Side-chain replacements in a nanobody against a bacterial PIN domain

The target is a bacterial PIN domain-containing protein.

Target sequence: MRVVLDTNILVAASRSNKGASYRLLQLIPDKRFQICLSMPLYLEYLDVLARVEHQLTGVSEQQVVGTVRYLTSQAHLQEIYFHWRPFLPDSEDDMILELTVAAQATRIITFNLKDFRGVEQFGIVAVKPRDFLVEIGEIK

Starting nanobody, numbered sequentially along the chain: EVQLVESGGGLVQPGRSLTLSCAASGFIVDKYVMGWYRQAPGKQRELVAAIYGWIAIYADSVKGRFTISRDNAKNSIYLQMNSLRPEDTALYYCAAIPFLETFQYWGQGTQVTVSS

Computed backbone of the complex, before any changes:
Amino acid sequence: MRVVLDTNILVAASRSNKGASYRLLQLIPDKRFQICLSMPLYLEYLDVLARVEHQLTGVSEQQVVGTVRYLTSQAHLQEIYFHWRPFLPDSEDDMILELTVAAQATRIITFNLKDFRGVEQFGIVAVKPRDFLVEIGEIK
Amino acid sequence: EVQLVESGGGLVQPGRSLTLSCAASGFIVDKYVMGWYRQAPGKQRELVAAIYGWIAIYADSVKGRFTISRDNAKNSIYLQMNSLRPEDTALYYCAAIPFLETFQYWGQGTQVTVSS
Repeated sequence: MRVVLDTNILVAASRSNKGASYRLLQLIPDKRFQICLSMPLYLEYLDVLARVEHQLTGVSEQQVVGTVRYLTSQAHLQEIYFHWRPFLPDSEDDMILELTVAAQATRIITFNLKDFRGVEQFGIVAVKPRDFLVEIGEIK
Repeated sequence: EVQLVESGGGLVQPGRSLTLSCAASGFIVDKYVMGWYRQAPGKQRELVAAIYGWIAIYADSVKGRFTISRDNAKNSIYLQMNSLRPEDTALYYCAAIPFLETFQYWGQGTQVTVSS
């Protein structure tokens, strides 16, 4: 199945190697799911991980670049040709929903479920990383 | 000119440990997928461990026994192999996987033999 990772998943994985976010990234590539990226989301991954959060985790800028490049190489790369009308309160989250719809993905993996209230109308389920790992049978 | 030079292989008894080293030149190890592969006689080459960014990946057969690590100051990666078993006997290769390429750079390999 196709999924979209909210940026907070990568941030959580940079802070701990014992959590569901880290384990999720360890699975890539995996035949049970494929992550999706658009150019805006790729740029957000680099911006967020390179400036503030990596300084708090001891992860180097080079490691951020290496991780994002690898994820991009394994991702379904989705071009966005049409402007998405604002639907969610935060335009950053609309960028994620736009990618999810355009890529025909069915899951948004995020810690902020409330930010994606209403996406069910597009056949999309917002889930926390641990609940996703349970869904695909990686953990119990 | 990419070069990968492995070292640290040898003959060891079961249950013992070895550390393999791979020194890289011509690129920065932090920016690439770096990995250890092994090939036993008559077997296909298989992934042992890989590291991309801060994420480490292991084959199921080595989880909990082997640890991949990186030293950016020496532009090197390492494989700490604990609790070695006879089935770990193989030629171990360091590999670098370019982001946009389907080919990999390989070292010449270092032999690990686990026997009593």

All structures and binding outcomes here are computational estimates, and none has been measured.

What does Y52->F in the nanobody's CDR2 do? The mutant is predicted to bind more weakly than the starting design, which serves as the template. Y52 lies against target T67 and Y70 and hydrogen-bonds to the backbone of target L25. Phenylalanine keeps the ring without the hydroxyl, so that bond probably matters, although the mutant cannot be placed reliably on the target.

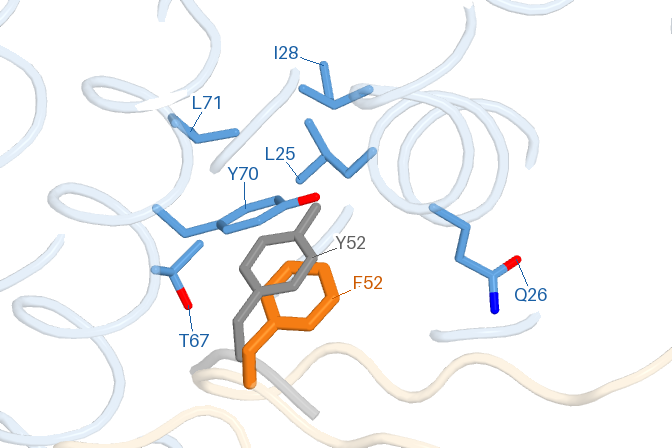
Y52->F near target L25, T67 and Y70, with the old side chain gray, the new one orange and target residues blue. Only one of the repeated predictions is pictured each time, with dashes for its possible hydrogen bonds; some don't hold up in repeat predictions, and the text doesn't count them.

How does G53->P, the next position in CDR2, fare? The modelled interface deteriorates. G53 only grazes target Q63, G66 and T67, and the proline mutant has no dependable bound structure. The loop may need glycine's small size or backbone freedom beside this target helix.

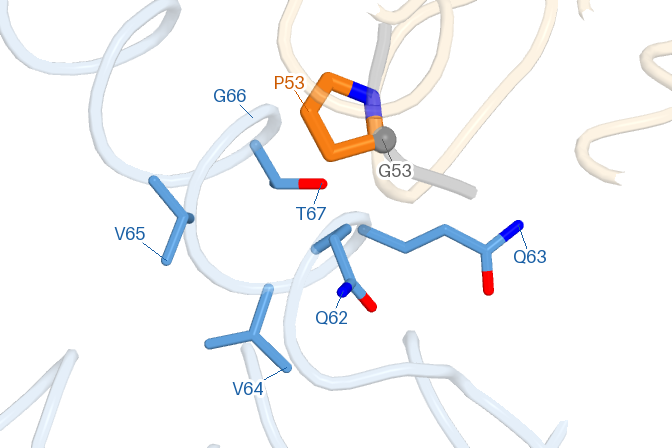
G53->P overlaid on the template's pose, beside target Q63, G66 and T67.

What happens with G53->Y/F99->Y, spanning CDR2 and CDR3? Predicted binding is weaker. One replacement puts a large ring where glycine skims the target. The other adds a hydroxyl to a ring that rests on target R69, Y70 and S73. Crowding at position 53 is plausible, but the mutant's placement is uncertain and the two effects cannot be separated.

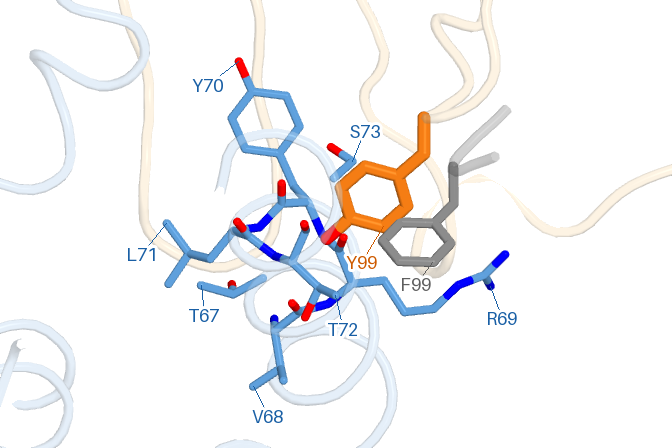
F99->Y overlaid on the template's pose, with target R69, Y70 and S73.

What about K31->Y/Y52->K, in CDR1 and CDR2? This mutant is expected to bind more weakly. In the template, K31 touches target Q62, while Y52 supplies both ring packing and a hydrogen bond. A flexible, charged lysine seems a poor substitute for that tyrosine, though no trustworthy complex emerges and either replacement could be responsible.

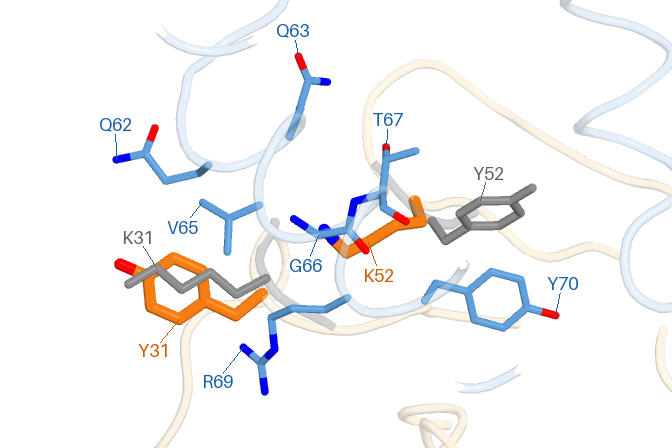
K31->Y/Y52->K superimposed on the template's pose, near target Q62, T67 and Y70.

How does I55->H in CDR2 compare with the template? The modelled interface deteriorates. I55 nestles against target Y22, L25 and Q26, a helical patch offering aromatic and aliphatic surface. The histidine's contacts cannot be assigned with confidence, but its polar ring probably suits this patch less well than a hydrocarbon side chain.

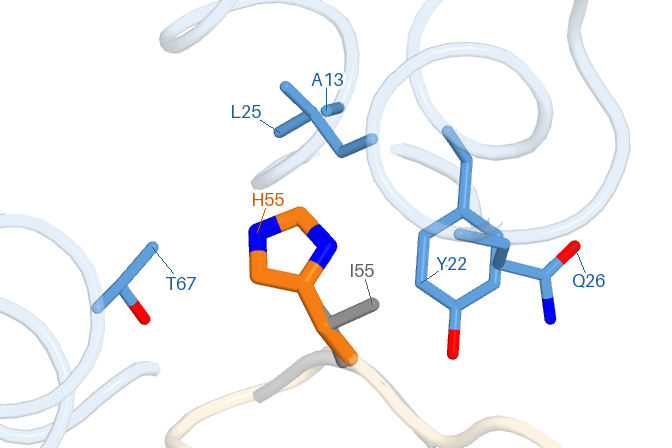
I55->H overlaid on the template's pose, with target Y22, L25 and Q26.

What follows from G53->A/I55->R, both in CDR2? The mutant is predicted to bind more weakly. Alanine adds a methyl group close to the target helix, and arginine brings a charge to the patch around target Y22 and L25. Either could disturb the loop's fit, and no reliable structure is available to tell them apart.

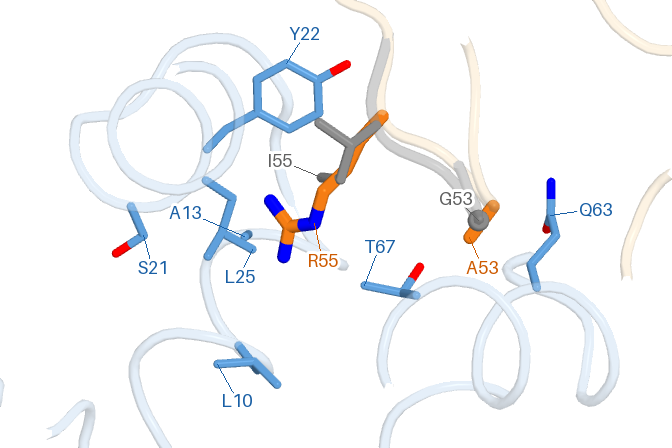
G53->A/I55->R superimposed on the template's pose, near target Y22, L25, Q63 and T67.

What does W54->F in CDR2 do? The mutant is predicted to bind far more tightly and becomes the template. W54 sits among target A13, S14, V59, Q63, V64 and T67, also touching target Y22 and L49 and hydrogen-bonding to the A13 backbone. F54 gives up that bond and the packing against Y22 and L49, but keeps the other neighbours, along with its own backbone hydrogen bonds to target Y22 and T67. Lost contacts do not explain a gain, so perhaps the smaller ring settles into this pocket with less strain.

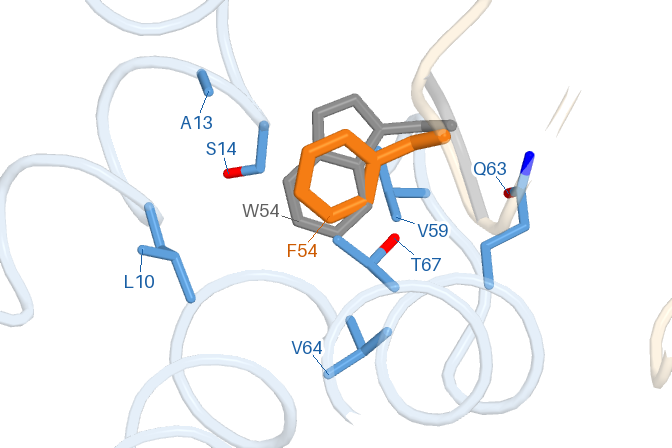
W54->F among target A13, S14, V59, Q63, V64 and T67.

And F54->I at the same position? The modelled interface deteriorates sharply. Isoleucine retains the backbone hydrogen bonds and still meets target A13, S14 and T67, but no longer reaches target V59, Q63 or V64. Being hydrophobic is apparently not enough, since a short, branched side chain leaves one side of the pocket uncovered.

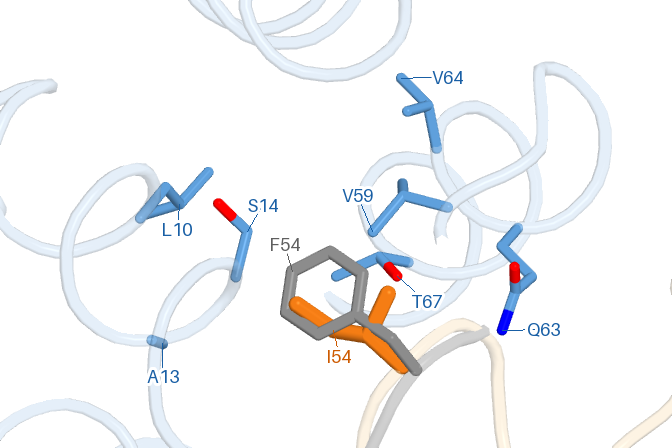
F54->I with target A13, S14, V59, Q63, V64 and T67.

What is the effect of L100->E in CDR3? Predicted binding is tighter, and E100 joins F54 in the template. Neither leucine nor glutamate makes lasting contact with the target here. Elsewhere, binder K31 now lies near target R69, a pairing of positive charges that would ordinarily be unfavourable. The contacts do not account for this improvement.

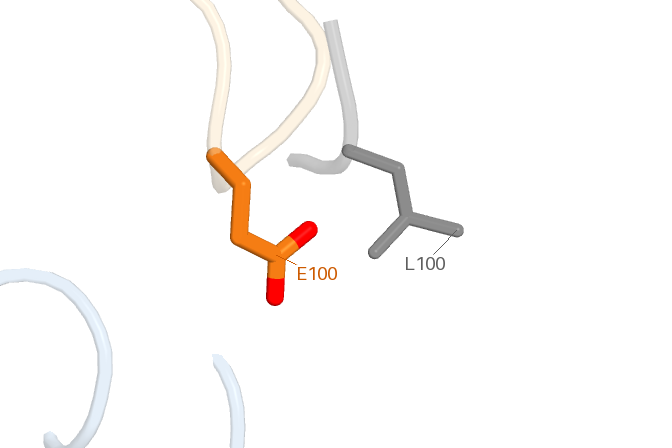
L100->E with the previous binder overlaid on the new pose and no target residue near enough to draw.

How does V33->I in CDR1 fare? The mutant is expected to bind more weakly. Both side chains lean on target Y70, but with isoleucine, binder Y52 loses its contact with target T67. Binder framework residue R70 also comes to touch target Q63, and binder K31 is no longer near target R69. The extra carbon may nudge the nanobody into a less favourable seating.

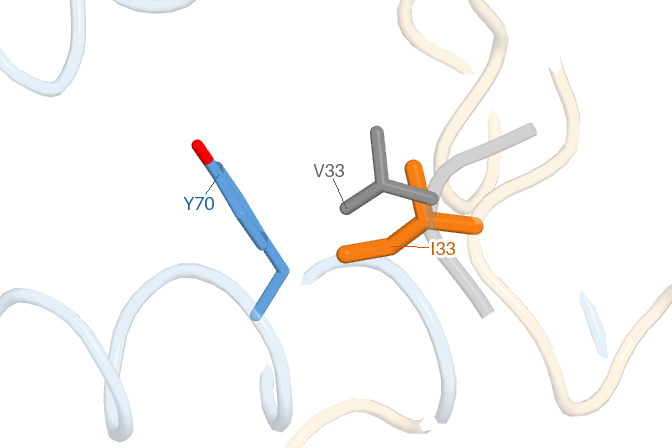
V33->I beside target Y70.

What happens with Y52->T/I57->Q in CDR2? The modelled interface deteriorates greatly. In the current template, Y52 touches target T67, Y70 and L71 and hydrogen-bonds to the target L25 backbone, whereas threonine keeps only the Y70 contact. Q57 trades isoleucine's packing against target Q26 for hydrogen bonds to the backbone of target Q26 and I28. Those bonds may be too little to offset the missing tyrosine, although the effect of Q57 alone is unknown.

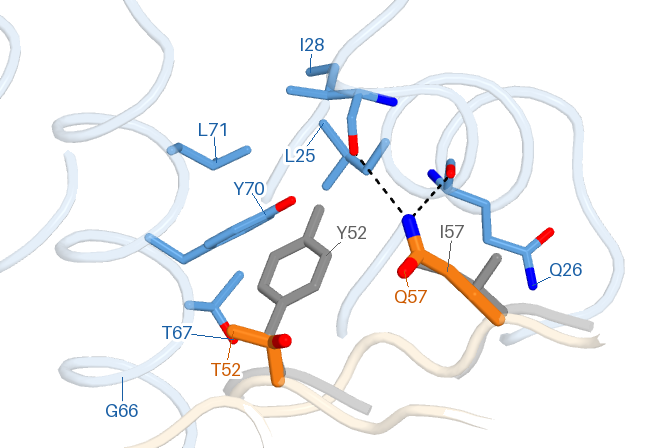
Y52->T/I57->Q with target L25, Q26, I28, T67, Y70 and L71.

What about I55->Q in CDR2? This mutant is predicted to bind far more weakly. Isoleucine covers target Y22, L25 and Q26, while glutamine yields no convincing bound arrangement. Taken with the histidine mutant, this suggests that the patch prefers a nonpolar partner, perhaps because a polar group would shed water without finding new hydrogen bonds.

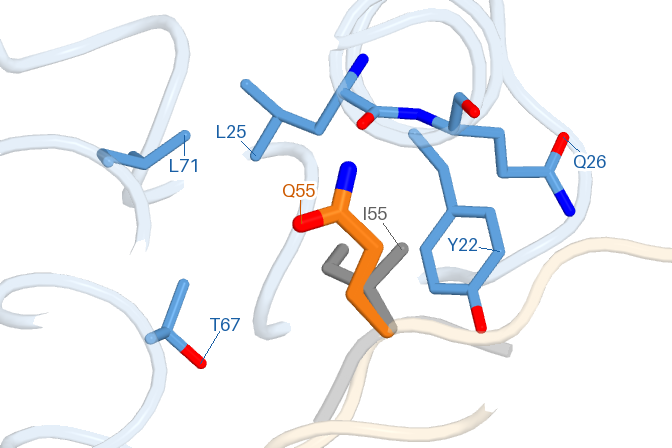
I55->Q overlaid on the template's pose, near target Y22, L25 and Q26.

How does the nanobody respond to F54->E in CDR2? Computed binding becomes much weaker. The phenyl ring occupies a pocket lined partly by target A13, V59 and V64, and with glutamate the nanobody's position is unresolved. A likely reason is the cost of burying a negative charge among nonpolar groups, added to the loss of the ring.

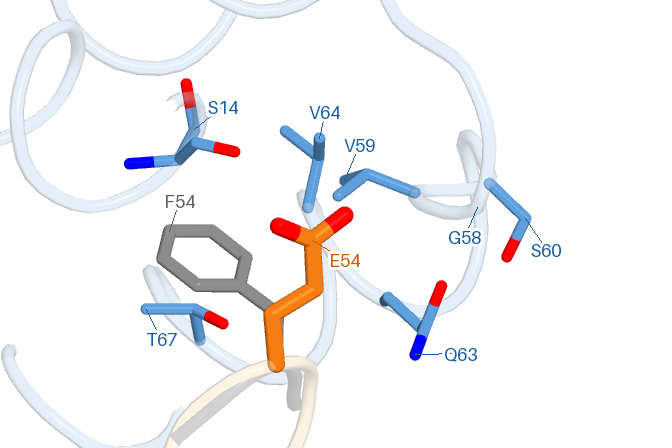
F54->E superimposed on the template's pose, among target S14, V59, Q63, V64 and T67.

What does Y52->L in CDR2 do? The modelled interface deteriorates severely. Leucine still meets target Y70 but loses target T67 and L71 and the hydrogen bond to target L25. Binder V33 also parts from target Y70. Binder D30 gains a hydrogen bond to target S60 and binder K31 leaves target R69, but these shifts evidently do not compensate. Position 52 seems to need tyrosine's ring and hydroxyl together.

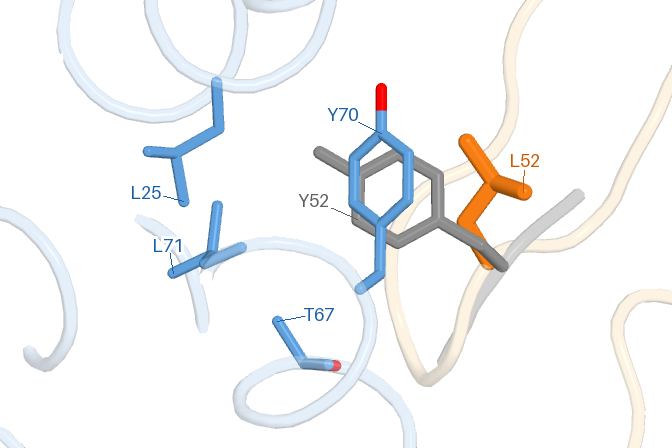
Y52->L with target L25, T67, Y70 and L71.

How does F99->P in CDR3 compare? The mutant is predicted to bind more weakly. In the template, F99 lies across target G66, R69 and Y70, whereas proline touches only R69. A broad ring probably covers this helix face better, especially where the target's glycine leaves room, and proline may also restrict the loop.

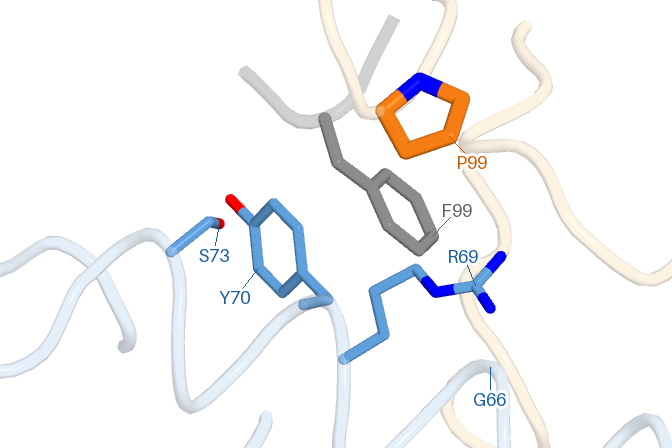
F99->P beside target G66, R69, Y70 and S73.

What comes of I28->T/I97->R, in CDR1 and CDR3? The modelled interface improves greatly, and both replacements enter the template. Neither isoleucine has a persistent target contact, nor does T28, but R97 forms a hydrogen bond to target Y70. Arginine's long reach and polar tip offer a plausible explanation. Because the replacements arrive together, however, neither can be given the credit alone.

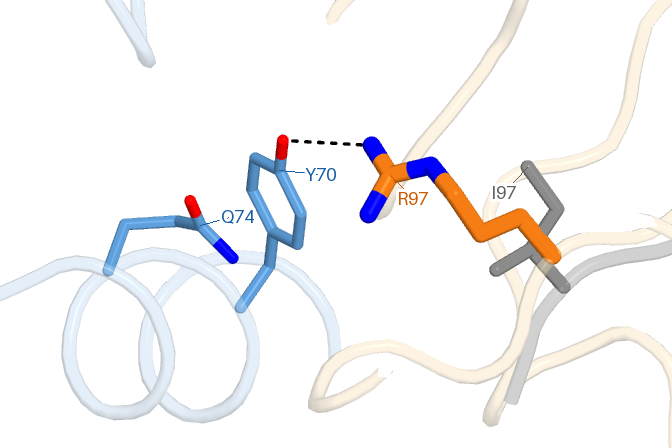
I97->R near target Y70 and Q74.

The best design overall carries I28->T/W54->F/I97->R/L100->E. It is predicted to bind far more tightly than the starting nanobody, and its interface is modelled with confidence.

Final sequence: EVQLVESGGGLVQPGRSLTLSCAASGFTVDKYVMGWYRQAPGKQRELVAAIYGFIAIYADSVKGRFTISRDNAKNSIYLQMNSLRPEDTALYYCAARPFEETFQYWGQGTQVTVSS

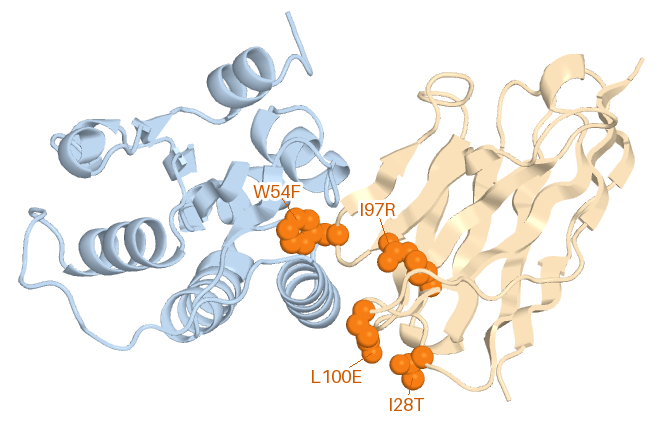
The whole final complex, with the target pale blue, the nanobody pale orange and the side chains that differ from the start as orange spheres.

Against this target, the predictions favour an interface built around CDR2. Binder position 54 does best with phenylalanine, which spans the pocket from target A13 and S14 to V59 and V64. Position 52 favours tyrosine, with its ring against target T67 and Y70 and its hydroxyl at the target L25 backbone. Position 55 favours nonpolar isoleucine against target Y22, L25 and Q26, and position 53 is safest as glycine. The loop is further held by backbone hydrogen bonds from binder F54 to target Y22 and T67 and from binder A56 to target Y22 and Q26, with binder I57 resting on Q26.

Around target Y70, the predictions favour a compact valine at binder position 33 and phenylalanine at 99. They also favour binder R97, which hydrogen-bonds to that tyrosine, as a pair with T28, and they favour binder E100 for reasons the contacts leave open. The binder changes to avoid are a bulkier, shorter or charged side chain in place of F54, loss of the ring or hydroxyl at 52, polar residues at 55, proline at 53 or 99, and extra bulk at 33.